A nanobody against an AraC family transcriptional regulator

The target was an AraC family transcriptional regulator from a Betaproteobacteria bacterium, possibly a single domain of it, with the sequence: MSAITIETVHVKERPILCIRHIGPYQGIGLAFTALEDELAQLGIKAEAMLALYHDNPAVTPQASLRSDAAAQVCENHHIATQRLTADRIAAGRFARWIHKGPYSGLHTTWQAGYQAMHQLGLQSKGICYEEYLNDPCHTAPEDLMTAIYQQIE

The starting binder was a nanobody (VHH) with the sequence: QVQLVESGGGLVQTGDSLRLSCAASGRTDSIYVMGWFRQAPGKERELVAAIFWSVDSTYYADFAKGRFTISRDNAKNMLYLRMSSLKPEDTAVYYCAAKTPPFSVTAGRYYAYWGQGTQVTVSS

Predicted starting complex, target first:
């Protein structure tokens, strides 16, 4: 059995600190660079690292795509920096599935997940994002785990 | 799974230009970013420049802006660093490196693959 397993989950509000990336989604590493630098300077430890995607590449030009490099924190500090935005992922219902393996395979897992959502009659609404569940510095590529979330309500 | 081999280092004079090359082989389809790092004696290793392997984006350390140019040739799996207006403080071992995760391009810990390094020495 190699089908993608979709779980429908209620996700509580997630406070985040984020840096916006404008451009092709593959360039998000620039935003993660700034995010990690800012967090280190402020002494903030992330509870989770996330990538938020706001636009559909099929209908939005590559140069205009919006994404965020984000860190979940236990509280949104009132941070007065030029680069960090304090925000939150609203509580809601999400379709969730897991990518196991190298990050280079994520595109295929996203597509498979949306096909599974369609077969289950689940409709995409609002935000979608990735959550990186384990540390690439200490995890073999075949054992990397990434959760994919698509809001459905 | 990725092998990296640098070339092009050497002894040059202040003001000279030099081009470093890095040949990548193996499972290069997993590369997200390639970078050049340098390490001077008694100093910590630092990013010089990084280039995204699939999009037209680059990153430069402040000391490299305006003097160094990173480039790539994906068909040949080659990474380059053209250094101009070289100064004695640019003296270091220069390393080619590759990373696969989408995170910070400046954090060396994310780079799983490294070359052996090539020495650049800039005399006054």
């Amino acid at each position: 059995m190699s089908a993608i397993t979709i779980e429908t989950v209620h996700v509580k509000e997630r406070p985040i600190l984020c840096i916006r990336h404008i451009g092709p989604y593959q360039g998000i590493g620039l935003a993660f660079t700034a995010l990690e630098d800012e967090l280190a300077q402020l002494g903030i430890k992330a509870e989770a690292m996330l990538a938020l995607y706001h636009d559909n590449p099929a209908v939005t030009p590559q140069a205009s795509l919006r994404s965020d490099a984000a860190a979940q924190v236990c509280e949104n500090h009132h941070i007065a920096t030029q680069r960090l935005t304090a925000d939150r992922i609203a509580a809601g219902r999400f379709a969730r599935w897991i990518h196991k393996g190298p990050y280079s395979g994520l595109h295929t897992t996203w597509q498979a997940g949306y096909q599974a959502m369609h077969q289950l009659g689940l409709q995409s609404k609002g935000i979608c994002y990735e959550e990186y569940l384990n540390d690439p510095c200490h995890t073999a590529p075949e054992d990397l785990m990434t959760a994919i979330y698509q809001q459905i309500e | 799974q990725v092998q990296l081999v640098e070339s092009g280092g050497g002894l040059v004079q202040t003001g000279d230009s030099l081009r470093l090359s890095c040949a990548a082989s193996g499972r290069t389809d997993s590369i997200y970013v390639m970078g050049w790092f340098r390490q001077a004696p008694g100093k910590e290793r630092e990013l010089v420049a990084a280039i995204f392997w699939s999009v037209d984006s680059t990153y430069y350390a402040d000391f490299a802006k305006g003097r160094f140019t990173i480039s790539r040739d994906n068909a040949k799996n080659m990474l380059y660093l053209r250094m101009s207006s070289l100064k004695p403080e640019d003296t270091a071992v220069y390393y080619c490196a590759a990373k696969t995760p989408p995170f910070s391009v400046t954090a060396g810990r994310y780079y799983a693959y490294w070359g052996q390094g090539t020495q650049v020495t800039v005399s006054s």

Residues are numbered sequentially along each chain, not by an antibody scheme. All structures and binding effects described here were predicted by computer, and none was measured in a laboratory.

The site combined a helical stretch of the target, from Ile28 to Asp37, with the loop before it (Pro24, Gln26 and Gly27). Beside these lay helical Tyr103 and Ser104, strand residue Tyr132, and loop residues Pro136 and Cys137. The nanobody's CDR1 and CDR2 covered the region from Pro24 to Leu30. Its CDR3 lay against the aromatic residues and along Thr33, and engaged the target's Glu36 through a salt bridge and hydrogen bonds. Each mutant was compared with its parent sequence, the best design up to that point.

The P101Q mutant was a poorer predicted binder than the starting design. Pro101 in CDR3 had packed against the target's Tyr103 and Pro136, whereas glutamine reached only Tyr103. Neighbouring contacts shifted too: the binder's Pro102 left the target's Tyr132 and formed a backbone hydrogen bond with its Gly29. Removing a proline frees the backbone and may have let the loop resettle, but the mixed gains and losses did not clearly explain the result.

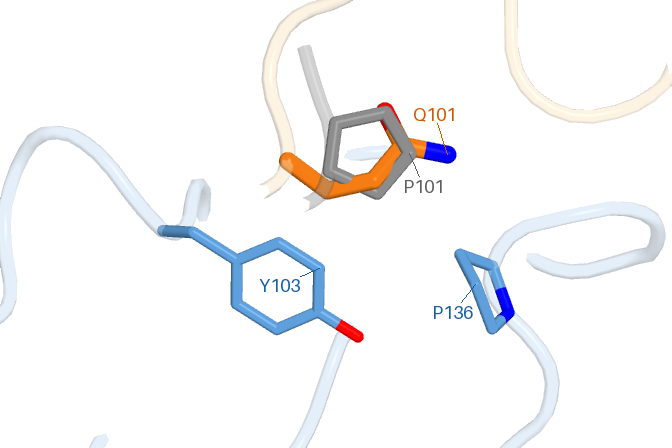
P101Q beside the target's Tyr103 and Pro136, with the old side chain in gray, the new one in orange and target residues in blue. Here and below, any dashes link polar atoms that lie close in one sampled model; the text goes by what most predictions agree on, which may be fewer bonds.

F103L was predicted to be very harmful. The binder's Phe103, in CDR3, had rested against the target's Phe32, Tyr132 and Pro136, and with leucine there the complex could not be modelled reliably. Leucine is hydrophobic but smaller, and lacks the flat ring that probably suited this aromatic and proline-lined surface.

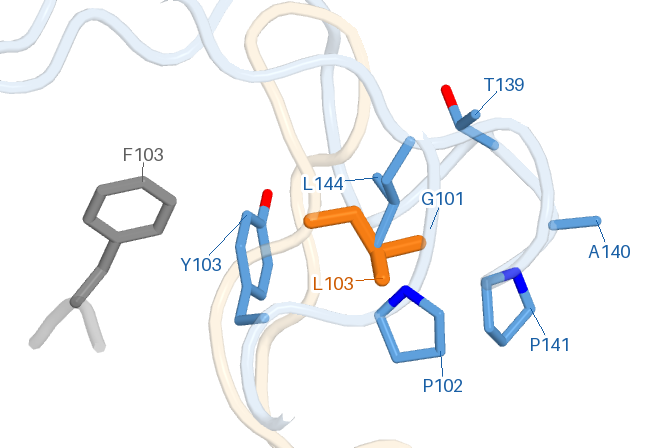
F103L, laid onto the parent's pose, with target residues including Pro102, Tyr103, Pro141 and Leu144.

Y110R gave a much poorer predicted binder. Tyr110 in CDR3 had hydrogen-bonded to the target's Glu36 while packing against that residue, Pro136 and Cys137. The mutant had no dependable binding geometry. Although arginine can pair with glutamate, the binder's Arg109 already did so, and a flexible charged chain was presumably a poor substitute for the ring.

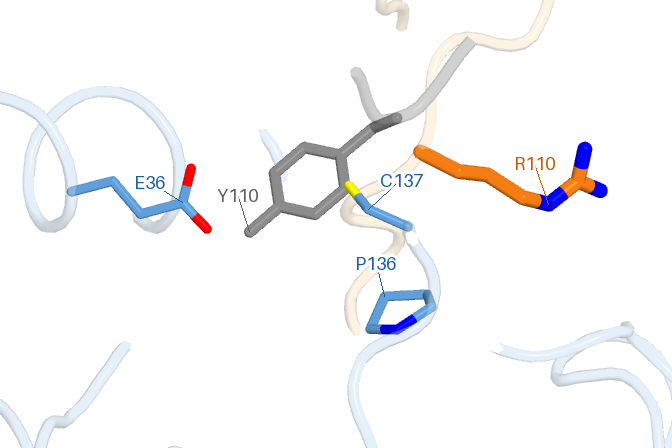
Y110R near the target's Glu36, Pro136 and Cys137.

The V55I change in CDR2 was predicted to be helpful. Isoleucine lay against the same target residues as valine, Pro24 and Gln26. With no new partner to account for the gain, the longer side chain may simply have fitted this loop more closely. The mutant became the parent sequence.

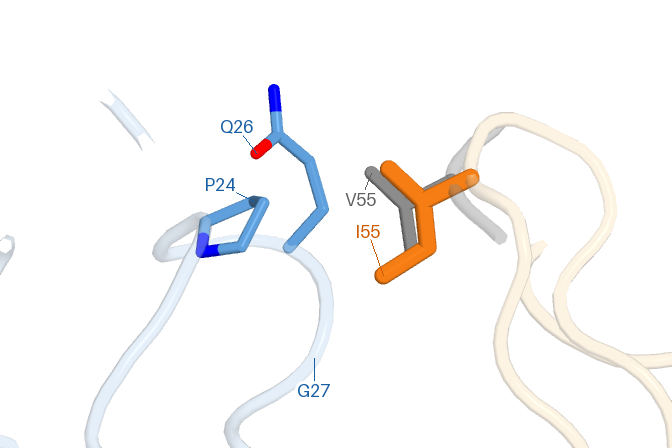
V55I beside the target's Pro24, Gln26 and Gly27.

S30G+F52L was a far poorer predicted binder. Ser30 in CDR1 had only grazed the target's Ser104, while Phe52 in CDR2 had spread across its Gln26, Gly27, Gly29 and Leu30. No trustworthy complex emerged. The loss of the ring seemed the likelier cause, though this mutant alone could not separate the changes.

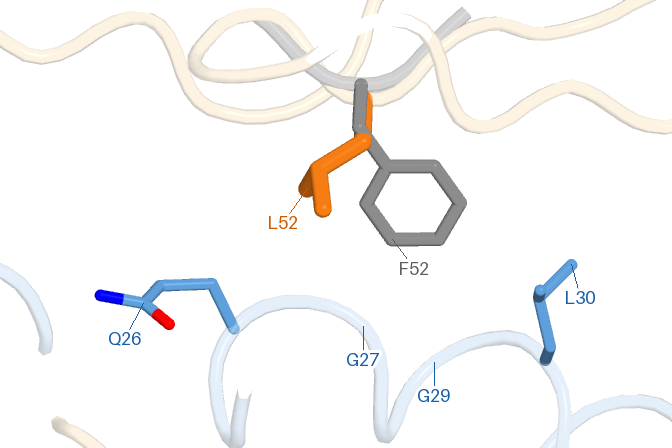
F52L, laid onto the parent's pose, with the target's Gln26, Gly27, Gly29 and Leu30.

Together, S54T+P102V were predicted to be strongly harmful. Position 54 in CDR2 made only glancing contact with the target's Gln26 as either residue. In CDR3, Pro102 had packed against the target's Tyr103 and Tyr132, and valine met Phe32 and Tyr132 instead. The binder's Tyr32 also lost its hydrogen bonds to the backbone of the target's Gln26 and Gly29. Replacing the rigid proline may have altered how the nanobody sat, but neither change was tested alone.

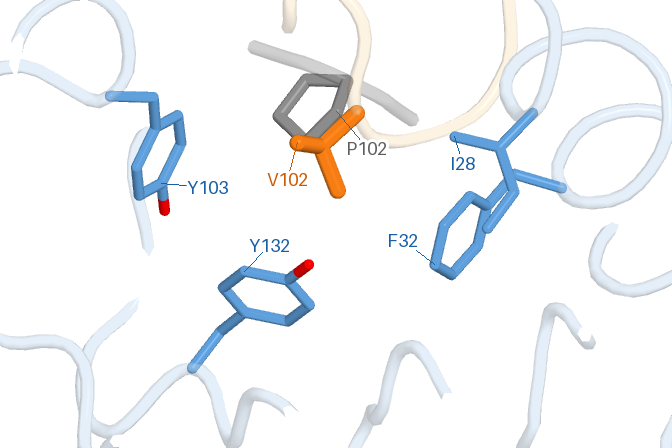
P102V among the target's Ile28, Phe32, Tyr103 and Tyr132.

Y110I also produced a much poorer predicted binder, which could not be placed on the target with confidence. Isoleucine offered neither a hydroxyl for the target's Glu36 nor a broad face for Pro136 and Cys137. Taken with the arginine result, this suggested that position 110 needed tyrosine's combination of ring and hydrogen bonding.

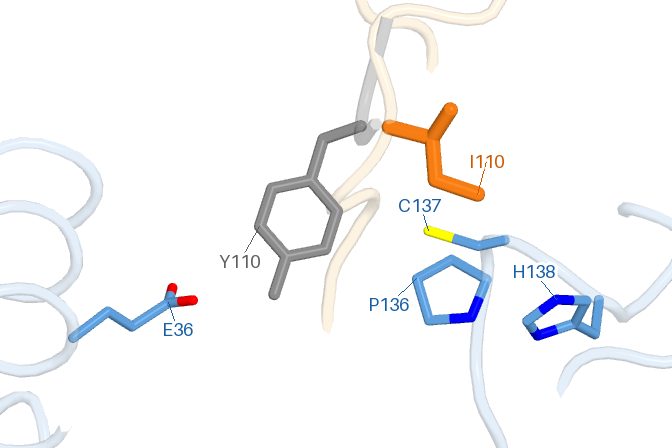
Y110I, laid onto the parent's pose, with the target's Glu36, Pro136, Cys137 and His138.

The double change P101F+F103A was predicted to be highly harmful. It replaced the CDR3 proline that met the target's Tyr103 and Pro136 with a bulky ring, and cut the side chain facing Phe32, Tyr132 and Pro136 to a methyl group. The bound arrangement became uncertain. An aromatic residue nearby evidently did not make up for the one removed, although either change could have contributed.

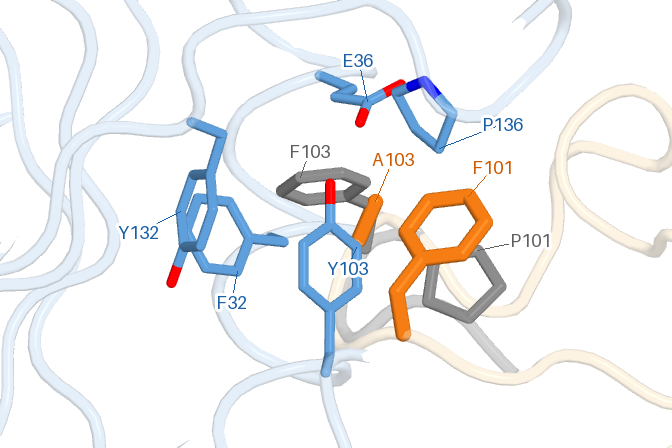
P101F+F103A with the target's Phe32, Glu36, Tyr103, Tyr132 and Pro136.

With S57G, the nanobody was a far poorer predicted binder. Ser57 in CDR2 had merely brushed the target's Leu30, yet the mutant gave no reliable complex. The contacts did not explain so large an effect. Glycine may have loosened the loop that presented the binder's Phe52 and Ile55.

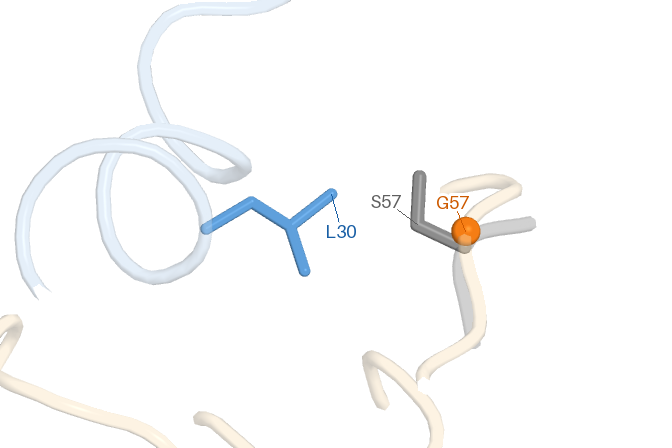
S57G near the target's Leu30.

F52L on its own was predicted to be very harmful. The parent's packing from Gln26 to Leu30 of the target gave way to an uncertain complex, so this change was damaging even without S30G. Glycines such as the target's Gly27 and Gly29 leave the backbone exposed, and a flat ring probably covered that surface better than branched leucine.

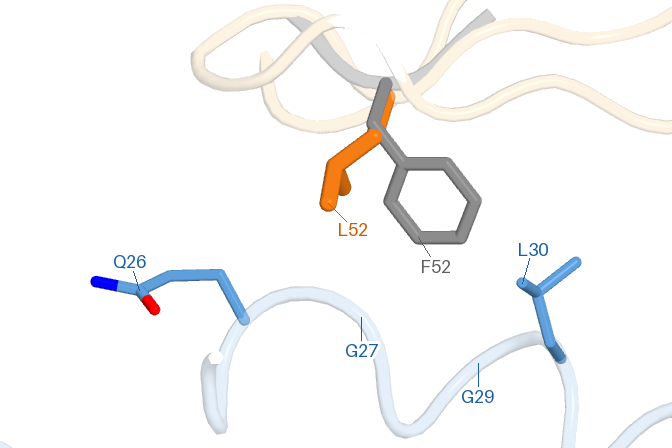
F52L, laid onto the parent's pose, over the target's Gln26, Gly27, Gly29 and Leu30.

F103L, now made in the parent sequence carrying Ile55, again gave a much poorer predicted binder. As before, no convincing complex was found without the ring against the target's Phe32, Tyr132 and Pro136. The improvement in CDR2 had not relieved the apparent need for it.

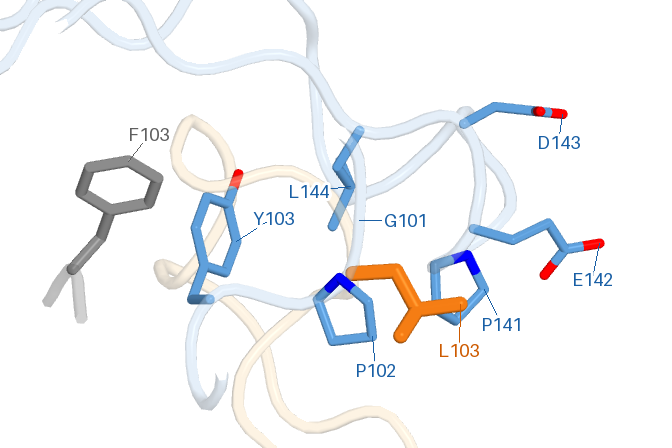
F103L, laid onto the parent's pose, with target residues including Pro102, Tyr103, Pro141 and Asp143.

The T100D mutant was a better predicted binder. Thr100 in CDR3 had scarcely reached the target's Tyr103, whereas aspartate packed against it and hydrogen-bonded to its backbone. A carboxylate is a good acceptor for an exposed backbone amide, which plausibly explained the gain in this background. T100D joined V55I in the parent sequence.

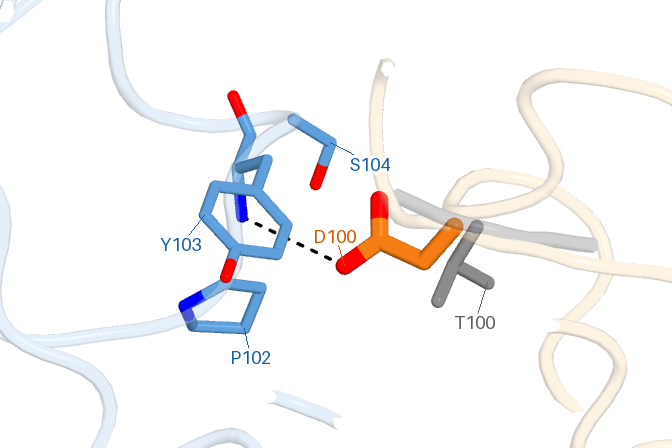
T100D beside the target's Pro102, Tyr103 and Ser104.

Y32D+P101N was predicted to be helpful. In CDR1, Tyr32 had packed against the target's Gln26 and Gly29 and hydrogen-bonded to their backbone, but aspartate only skimmed Gln26. Asn101 kept the contact with the target's Tyr103 and gave up Pro136, and the binder's Asp100 lost its hold on that tyrosine. In return, the binder's Phe103 reached the target's Tyr103, and its Val105 reached Gly29. CDR3 may have settled more favorably, but the earlier glutamine at 101 had gained these same contacts with the opposite outcome, so they did not explain the improvement. Neither change could be credited alone, and both were carried forward.

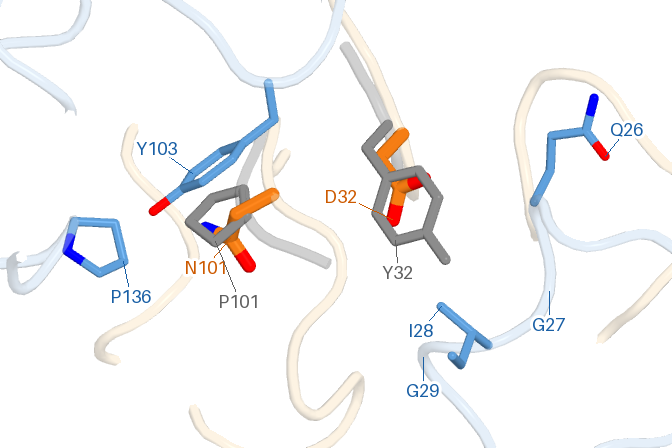
Y32D+P101N with the target's Gln26, Gly27, Ile28, Gly29, Tyr103 and Pro136.

T106N was predicted to be harmless but no real improvement. Asparagine at this CDR3 position retained threonine's packing against the target's Thr33 and added a hydrogen bond to Asp37. The binder's Ser104 also gained hydrogen bonds to the target's Glu36 and the backbone of Phe32. Such bonds may do little more than replace those made with water, and the parent sequence kept Thr106.

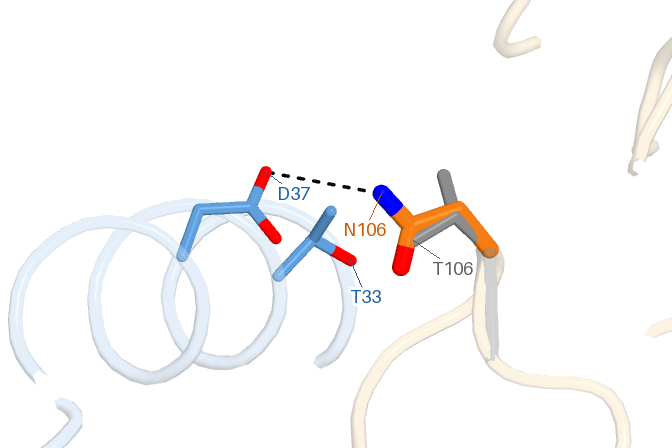
T106N near the target's Thr33 and Asp37.

The I55E mutant was about as good a predicted binder as its parent. Glutamate still packed against the target's Pro24 and Gln26 and added a hydrogen bond to the backbone of Gly27. Elsewhere, the binder's Asn101 gained the target's Pro136 while its Phe103 lost the target's Tyr103. Position 55 thus seemed to accept either a polar or a nonpolar side chain larger than valine. Ile55 was retained.

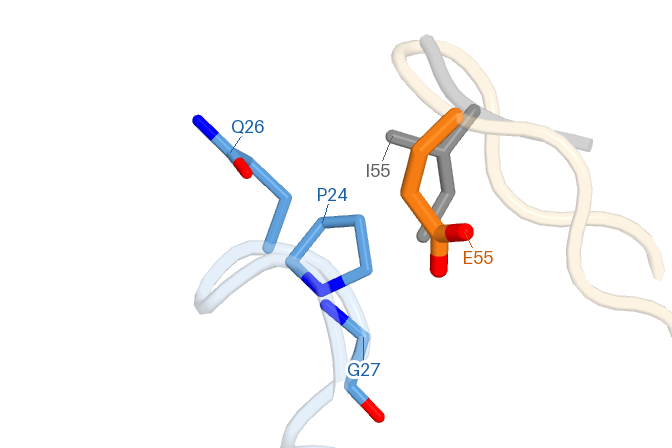
I55E beside the target's Pro24, Gln26 and Gly27.

D100M was predicted to be essentially neutral. In this parent sequence, Asp100 lay only at the fringe of the target's Tyr103, as did methionine. Its hydrogen bond had already gone with Y32D+P101N, so there was probably little left to lose. The change was not kept.

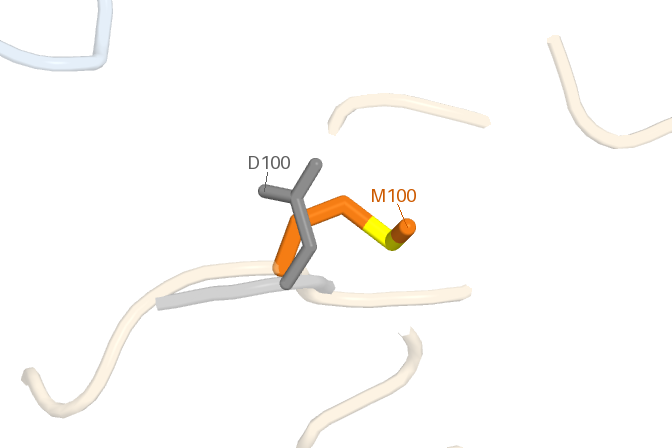
D100M, with no target residue close enough to be drawn.

The best design overall carried Y32D+V55I+T100D+P101N. It was a far better predicted binder than the starting nanobody, with a confidently modelled interface and the sequence: QVQLVESGGGLVQTGDSLRLSCAASGRTDSIDVMGWFRQAPGKERELVAAIFWSIDSTYYADFAKGRFTISRDNAKNMLYLRMSSLKPEDTAVYYCAAKDNPFSVTAGRYYAYWGQGTQVTVSS

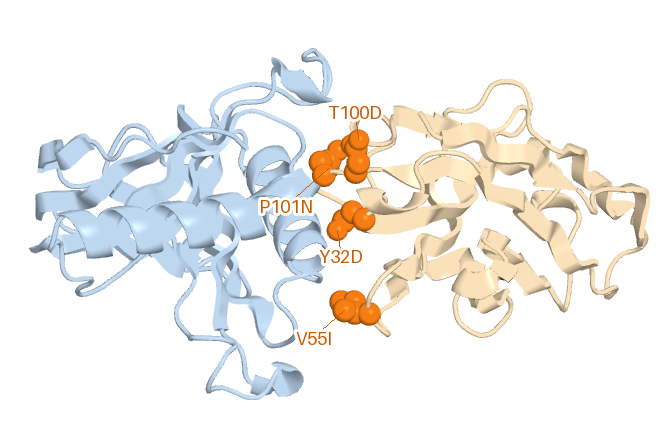
The whole final complex, with the target in pale blue, the binder in pale orange and the side chains that differ from the start as orange spheres.

For this target, the predictions favored a binder built on aromatic side chains: Phe52 over the target's Gln26, Gly27, Gly29 and Leu30; Phe103 against its Phe32, Tyr103, Tyr132 and Pro136; and Tyr110 across its Glu36, Pro136 and Cys137. The binder's Arg109 salt bridge to Glu36 and the backbone hydrogen bonds from its Ser104 and Val105 to the target's helix persisted, although these positions were never varied. Isoleucine or glutamate suited binder position 55, and Asp32 with Asn101 was favored as a pair. In that background, position 100 accepted aspartate or methionine and position 106 threonine or asparagine, with added hydrogen bonds bringing no clear predicted benefit. The changes to avoid were leucine at 52 or 103, arginine or isoleucine at 110, glycine at 57, glutamine at 101 and, at least alongside S54T, valine in place of the binder's Pro102.